# Designing a minibinder for peptidoglycan-associated lipoprotein

A site that mixes aromatic rings with charged side chains poses a double problem: a binder has to cover the nonpolar surface while finding partners for the polar groups it removes from water. Peptidoglycan-associated lipoprotein from Gammaproteobacteria presents such a site, built largely from loops.

Target sequence: MSINKLGKGLVVLASATFLFACAGSDDSSSQDTVPVVQEPTQPTVVTPPPKSPEELAKEANDAARQARTVYFDFDDDTVKAEGRTLLEAHAWFLSKPENAGVVVEVQGHCDERGTPAYNLALGERRAKAVAQILMLNGVQASQIKTVSHGEEKPANPGHDEAAWEENRRGVLVYEG

Starting design, a helical minibinder of 79 residues: SELEMYQRFLEIFNAGDYKSYEDVYIALRDVVHDYPDASPEVKEQLKNLKKYQKKDAEKFEELADEFEEYTKKMIAELQ

The two are predicted to dock like this:
């Protein structure tokens, strides 16, 4: 087989990631007078009312929905477990009756490798896989649009595995 | 045509300048995409190459050799 001409010179690049742990962001000037005023009526600390379970659920959902990108493995259109969890949060929001008019566009993307025609088709399969999970979780088909950008709109224009991993994605873009 | 598909496979096998097994798989995959009526045998062999292109170099090379031999057989039969 002619492809055995691939050299044995696999160079493993070890990248050292250097993280600087900064001092805490809570540097405040301390007031040196604990208790400055003797026996005055201190103002009562007004605490907001306890949040209802519904408010807590909405806040958790709002935080979870900040993530809008599902990632795929090489040449694959299967939504992984992390992506399913992300999509369930979006489906919870979209399936609420008050959100029946909200539309999300699912954009399928690929890394640069291969032909544009192949990658247009793969991006379409990725967008449809995402849409299917949303619908299985209660989102109406009228709330979902799918489009494939193939390899044409990279998130990272680099030419290595780190860039390609970022490009193999489905992106949820809310309309209006 | 079917013959053209196999001739393009053979060009890939003979090129010898691919940087990785992954690039070989991609080249073959892209050819098959142009021929949606490719036989189940071709599609199965492509699926097997995909399975091993990152896992097992020795197995990938074995399957690629089998695919090349099958390609040469089909070219001979179709000419």
């Amino acid at each position: 087989m002619s492809i055995n001409k691939l050299g044995k010179g696999l160079v493993v690049l070890a990248s050292a990631t250097f993280l600087f742990a900064c001092a805490g962001s809570d540097d405040s000037s301390s007031q040196d007078t604990v208790p400055v005023v003797q026996e005055p009526t201190q103002p009562t600390v007004v605490t907001p009312p306890p949040k209802s379970p519904e408010e807590l659920a909405k806040e958790a959902n709002d935080a979870a929905r900040q993530a809008r990108t599902v990632y795929f493995d090489f040449d694959d259109d299967t939504v992984k477990a992390e992506g399913r969890t992300l999509l369930e949060a979006h489906a919870w929001f979209l399936s609420k009756p008050e959100n029946a008019g909200v539309v999300v566009e699912v954009q399928g993307h690929c890394d640069e490798r291969g032909t544009p025609a192949y990658n247009l088709a793969l991006g379409e399969r990725r967008a449809k896989a995402v849409a299917q999970i949303l619908m299985l979780n209660g989102v109406q088909a009228s709330q979902i649009k799918t489009v494939s950008h193939g390899e044409e709109k990279p998130a990272n224009p680099g030419h290595d595995e780190a860039a390609w991993e970022e490009n193999r994605r489905g992106v949820l873009v809310y309309e209006g | 045509s079917e013959l053209e598909m196999y001739q393009r496979f053979l060009e890939i096998f003979n090129a010898g300048d691919y940087k990785s097994y992954e690039d070989v798989y991609i080249a073959l995959r892209d050819v098959v995409h142009d021929y949606p009526d490719a036989s189940p045998e071709v599609k199965e062999q492509l699926k097997n190459l995909k399975k091993y292109q990152k896992k097992d170099a020795e197995k990938f090379e074995e399957l690629a050799d089998e695919f090349e031999e099958y390609t040469k057989k089909m070219i001979a039969e179709l000419q």

All structures and binding effects described here are computed and await experimental confirmation.

The binder's second helix lies against target F74, D75 and the stretch from R113 to Y118. Its third helix also reaches F74 and D75, and its fourth meets the target's N terminus. Each variant carries mutations in the binder and is compared with the running best from which it is made.

## The N-terminal edge and nearby helices

The first variant combines F13→W in helix 1 with E61→W in helix 4. The original residues only graze target S2 and M1, respectively. In this variant, the binder's predicted hold on the target is weaker. Neither tryptophan finds a lasting contact, so the added bulk seems to offer nothing, and the starting design is kept.

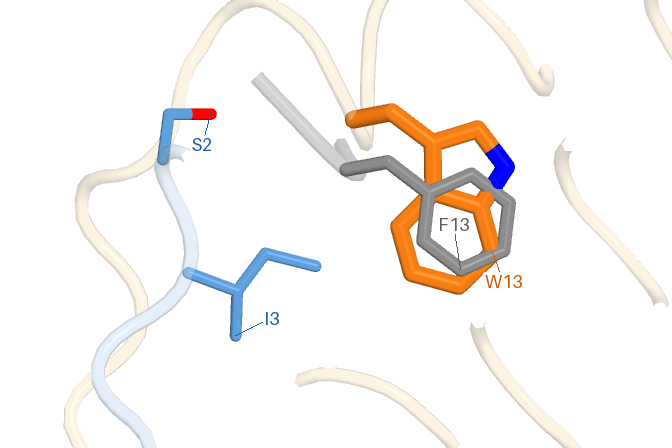
Binder F13→W beside target S2 and I3, with the old side chain gray, the new one orange and target residues blue. Each close-up shows one of several predicted models, with close polar atoms joined by dashes; the text follows the consensus of the predictions, so the two can differ.

N14→M replaces a helix 1 residue with no stable target contact. If tested, it is expected to come out behind the running best. Methionine makes no stable contact either, and although the binder shifts on the target, the contacts do not explain the loss.

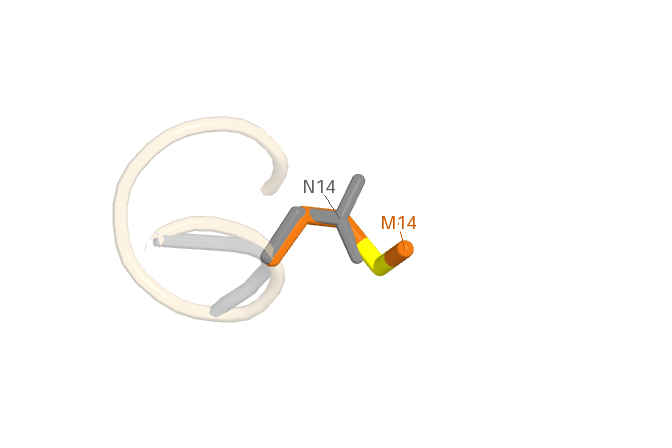
N14→M, with the old binder superimposed on the new pose.

I12→N changes a helix 1 residue away from the interface, while A64→G changes a helix 4 residue resting against target M1. Relative to the running best, the pair makes the modelled interaction far weaker. The binder can no longer be placed reliably. Both mutations remove nonpolar surface and introduce poor helix formers, so either might destabilize the fold.

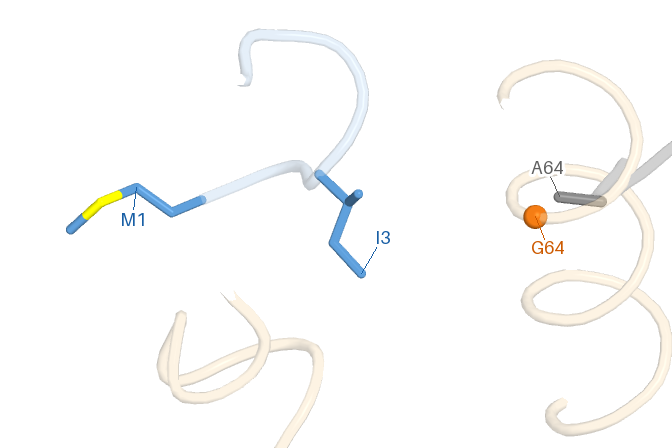
A64→G near target M1 and I3.

## Helix 2 and its surroundings

Binder R29, in helix 2, forms a salt bridge with target D75 and lies against Y118. Binder E68, in helix 4, only brushes target M1 and S2. The variant with R29→Q and E68→D is predicted to bind much worse. No dependable binding arrangement emerges. Neutral glutamine cannot preserve the salt bridge, which is a plausible cause, though the two mutations are not separated.

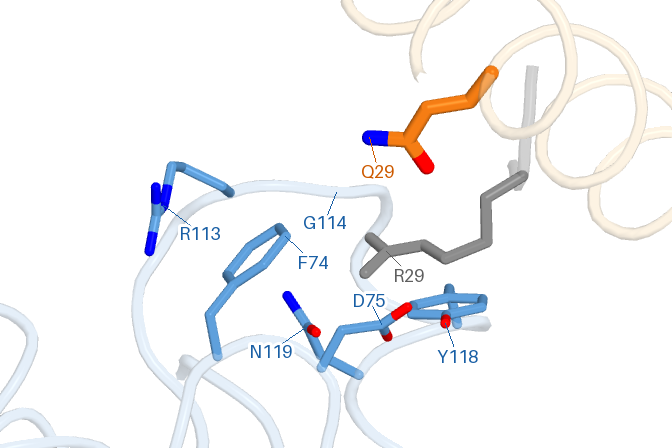
R29→Q among target F74, D75, R113, G114, Y118 and N119.

One turn along helix 2, H33→F replaces a histidine touching target A117 and Y118. With this mutation present, the binder's hold is expected to tighten. Phenylalanine keeps both contacts and reaches target A121, while binder Y21 gains contact with target I3. The larger, less polar ring probably suits this helical patch of methyl groups and an aromatic ring. This variant becomes the running best.

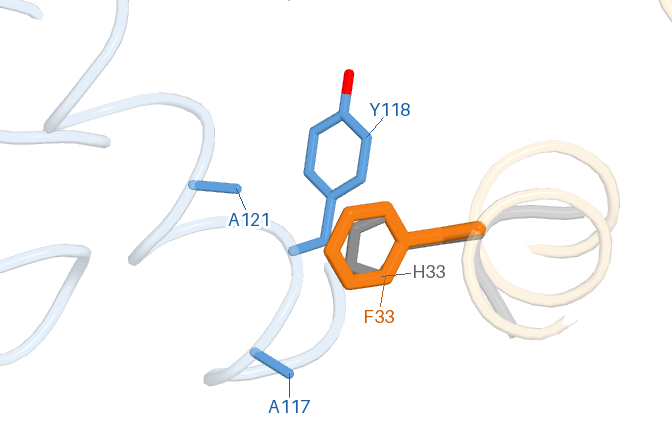
H33→F beside target A117, Y118 and A121.

Q7→R in helix 1 and Y35→H in the loop after helix 2 replace residues without persistent target contacts. Carrying both, the binder forms a predicted interaction stronger than that of the running best. Neither new residue engages the target, so the contacts leave the gain unexplained. Both mutations are carried forward.

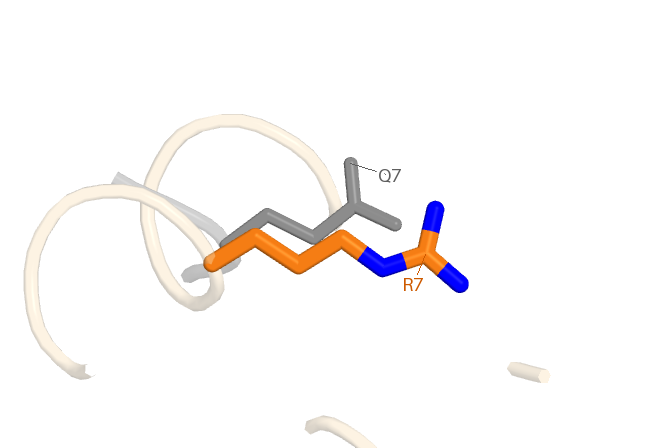
Q7→R, with no target residue near enough to show.

The next variant pairs D34→E, at a helix 2 position with no regular target partner, with Q53→A, at a helix 3 position touching target F74. Here the computed hold on the target is stronger. Neither new residue makes a steady contact, but the binder shifts, bringing its K54 near the similarly charged target R168. That approach should not help in itself, so the benefit may lie in the overall repositioning. Both mutations join the running best.

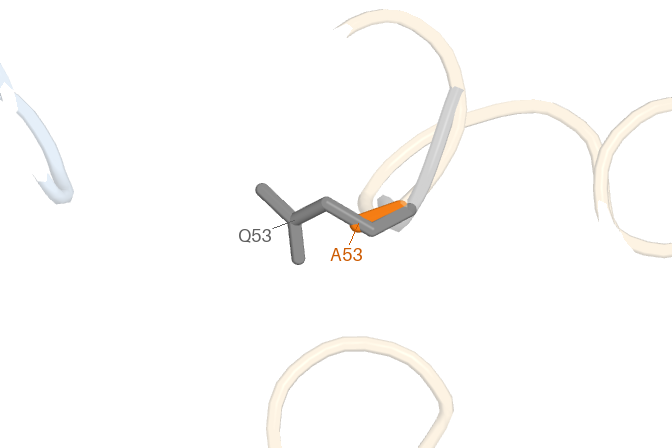
Q53→A, with the old binder superimposed on the new pose.

E22→A and I26→L alter two helix 2 residues that rest on target F74. Binder I26 also touches target R113, while E22 forms a salt bridge with R113 and sits near the negative target E161. In a test, this variant would be expected to fall behind the running best. Both new residues still touch F74, and leucine still meets R113. Losing the salt bridge may outweigh any relief from repulsion, although leucine's different shape could also matter.

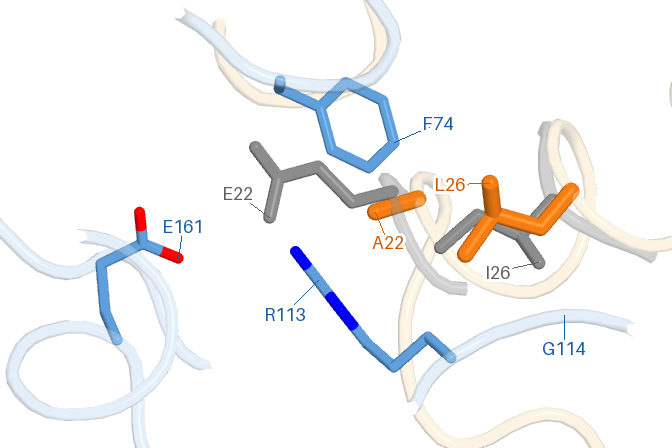
I26→L and E22→A with target F74, R113, G114 and E161.

R29→E reverses the charge facing target D75, and F33→R replaces the ring covering target A117, Y118 and A121. Together they make the predicted interaction far weaker than that of the running best. No reliable placement remains. Either change could be responsible, since one sets an acid against an acid and the other puts a charge on a largely nonpolar patch.

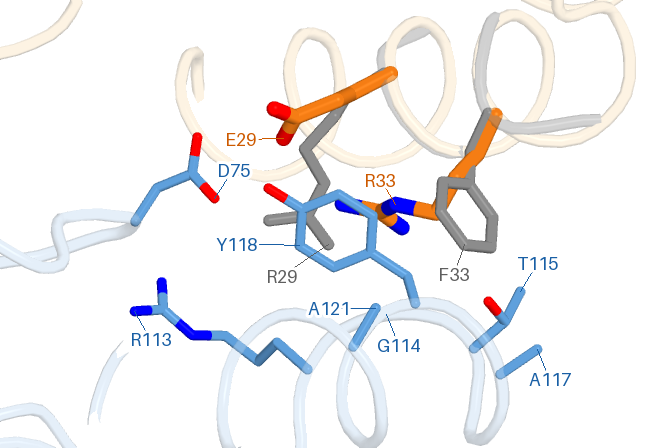
F33→R and R29→E, overlaid on the earlier design's pose, with target D75, R113, G114, T115, A117, Y118 and A121.

## The flanking loops and helices

Y18→W enlarges a binder loop residue that only skims target L6. The variant is predicted to bind about as well as the running best and is not adopted. Tryptophan has no lasting contact, though binder E61 now touches target I3. This position appears peripheral.

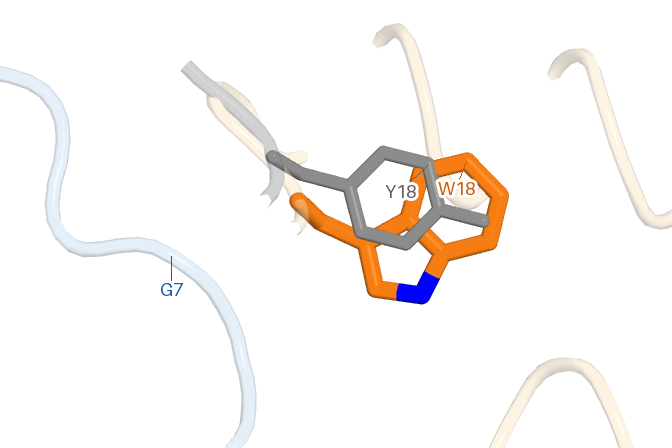
Y18→W near target G7.

K54→W changes the loop after helix 3. In the running best, this lysine lies against target F74 and forms a salt bridge with E161, close to R168. With tryptophan present, the hold is expected to loosen greatly. The ring still touches F74, but the salt bridge is gone, and binder E22 is no longer close to target E161. Pairing a positive charge with E161 appears more valuable here than aromatic bulk.

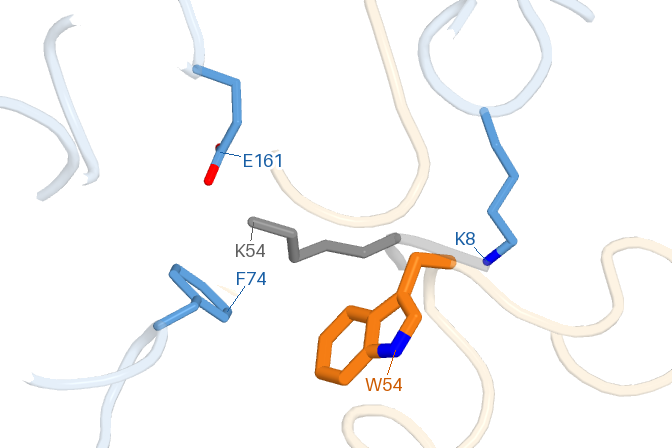
K54→W with target K8, F74 and E161.

F13→L replaces a ring that now rests on target I3, and Y18→Q replaces the tyrosine at the edge of target L6. Carrying both, the binder forms a modelled interaction that roughly matches that of the running best, which stays in place. Neither new residue holds a target contact, suggesting that these outlying interactions are dispensable.

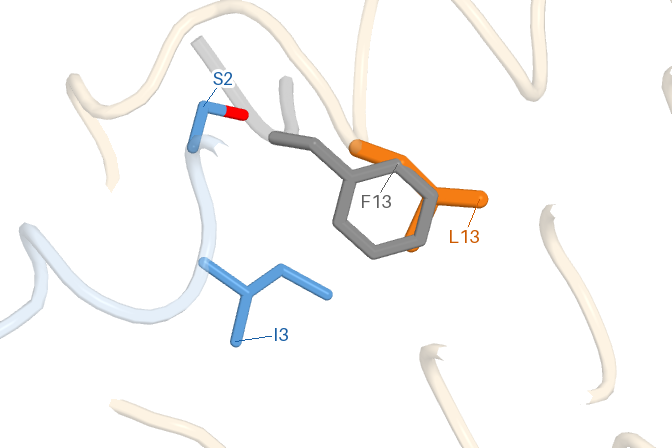
F13→L beside target S2 and I3.

F13→H alters the same neighbor of target I3, this time alongside K50→I in helix 3. Binder K50 lies against target D75, forming both a salt bridge and a hydrogen bond to its backbone. In this variant, the predicted hold is much weaker. Histidine makes no stable contact, and isoleucine touches target F74 in place of D75. Because the preceding variant tolerates losing the I3 contact, the missing lysine is the likelier cause, although its effect is not isolated.

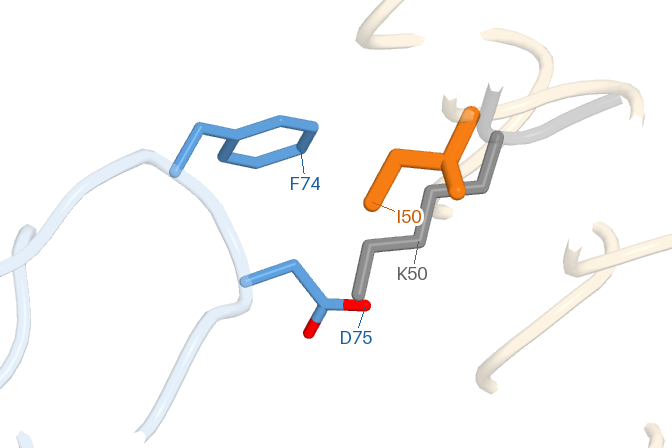
K50→I beside target F74 and D75.

## The target loop around T115

I26→T and D30→L change the middle of helix 2. Binder I26 contacts target F74 and R113, while D30 touches target T115 and hydrogen-bonds to its backbone. If tested, the pair is predicted to finish far behind the running best. The binder has no well-defined position on the target. Threonine offers less nonpolar surface and leucine's side chain cannot form a hydrogen bond, so both may contribute.

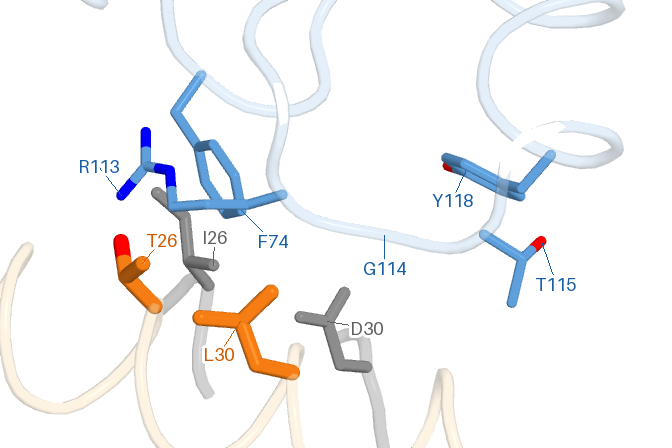
I26→T and D30→L with target F74, R113, G114, T115 and Y118.

D30→I alone replaces the aspartate bonded to the backbone of target T115. Relative to the running best, it makes the computed interaction far weaker. Isoleucine touches target G114, T115 and Y118 but loses the hydrogen bond.

Neighboring contacts also rearrange. Binder I26 trades target R113 for D75, binder R29 loses its close fit against D75 and approaches the positive target R125, and binder K50 moves its salt bridge from D75 to target D76. The aspartate probably helps align the whole helix, a role that nonpolar contact does not replace.

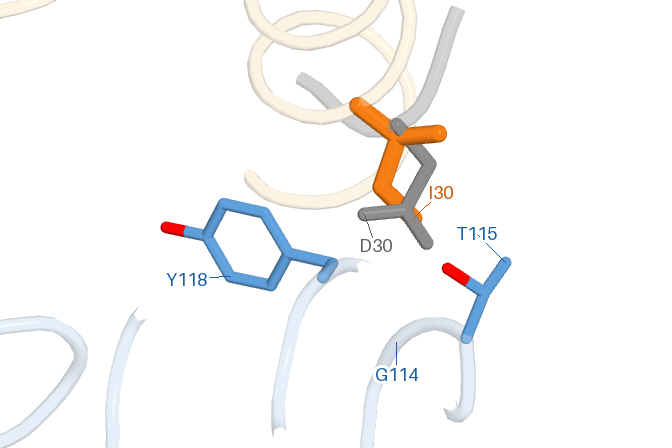
D30→I beside target G114, T115 and Y118.

## The interface as a whole

The overall best design carries Q7→R, H33→F, D34→E, Y35→H and Q53→A. It is predicted to bind far better than the starting design, with a confidently modelled interface.

Final sequence: SELEMYRRFLEIFNAGDYKSYEDVYIALRDVVFEHPDASPEVKEQLKNLKKYAKKDAEKFEELADEFEEYTKKMIAELQ

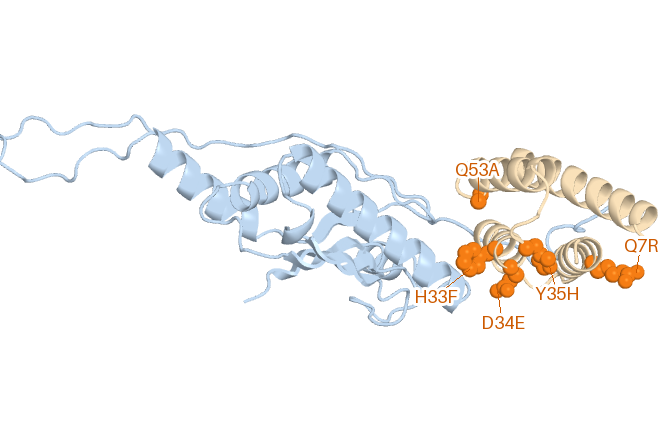
The final complex, with the target pale blue, the binder pale orange and side chains that differ from the start shown as orange spheres.

The predictions favor a binder whose second helix combines nonpolar cover with precisely placed polar groups. Binder Y25 and I26 cover target F74, and phenylalanine at position 33 suits target A117, Y118 and A121. Positive side chains at binder positions 29 and 50 pair with target D75, supported by a hydrogen bond from Y25. Glutamate at 22 pairs with target R113, lysine at 54 with target E161, and aspartate at 30 with the backbone of target T115.

Binder F13, Y21 and V24 add contacts with the target's N-terminal segment, but the tryptophans tried along that edge bring no predicted gain. Above all, the predictions favor keeping the central salt bridges and hydrogen bonds, and avoiding nonpolar replacements for them even when the new side chain still touches the target.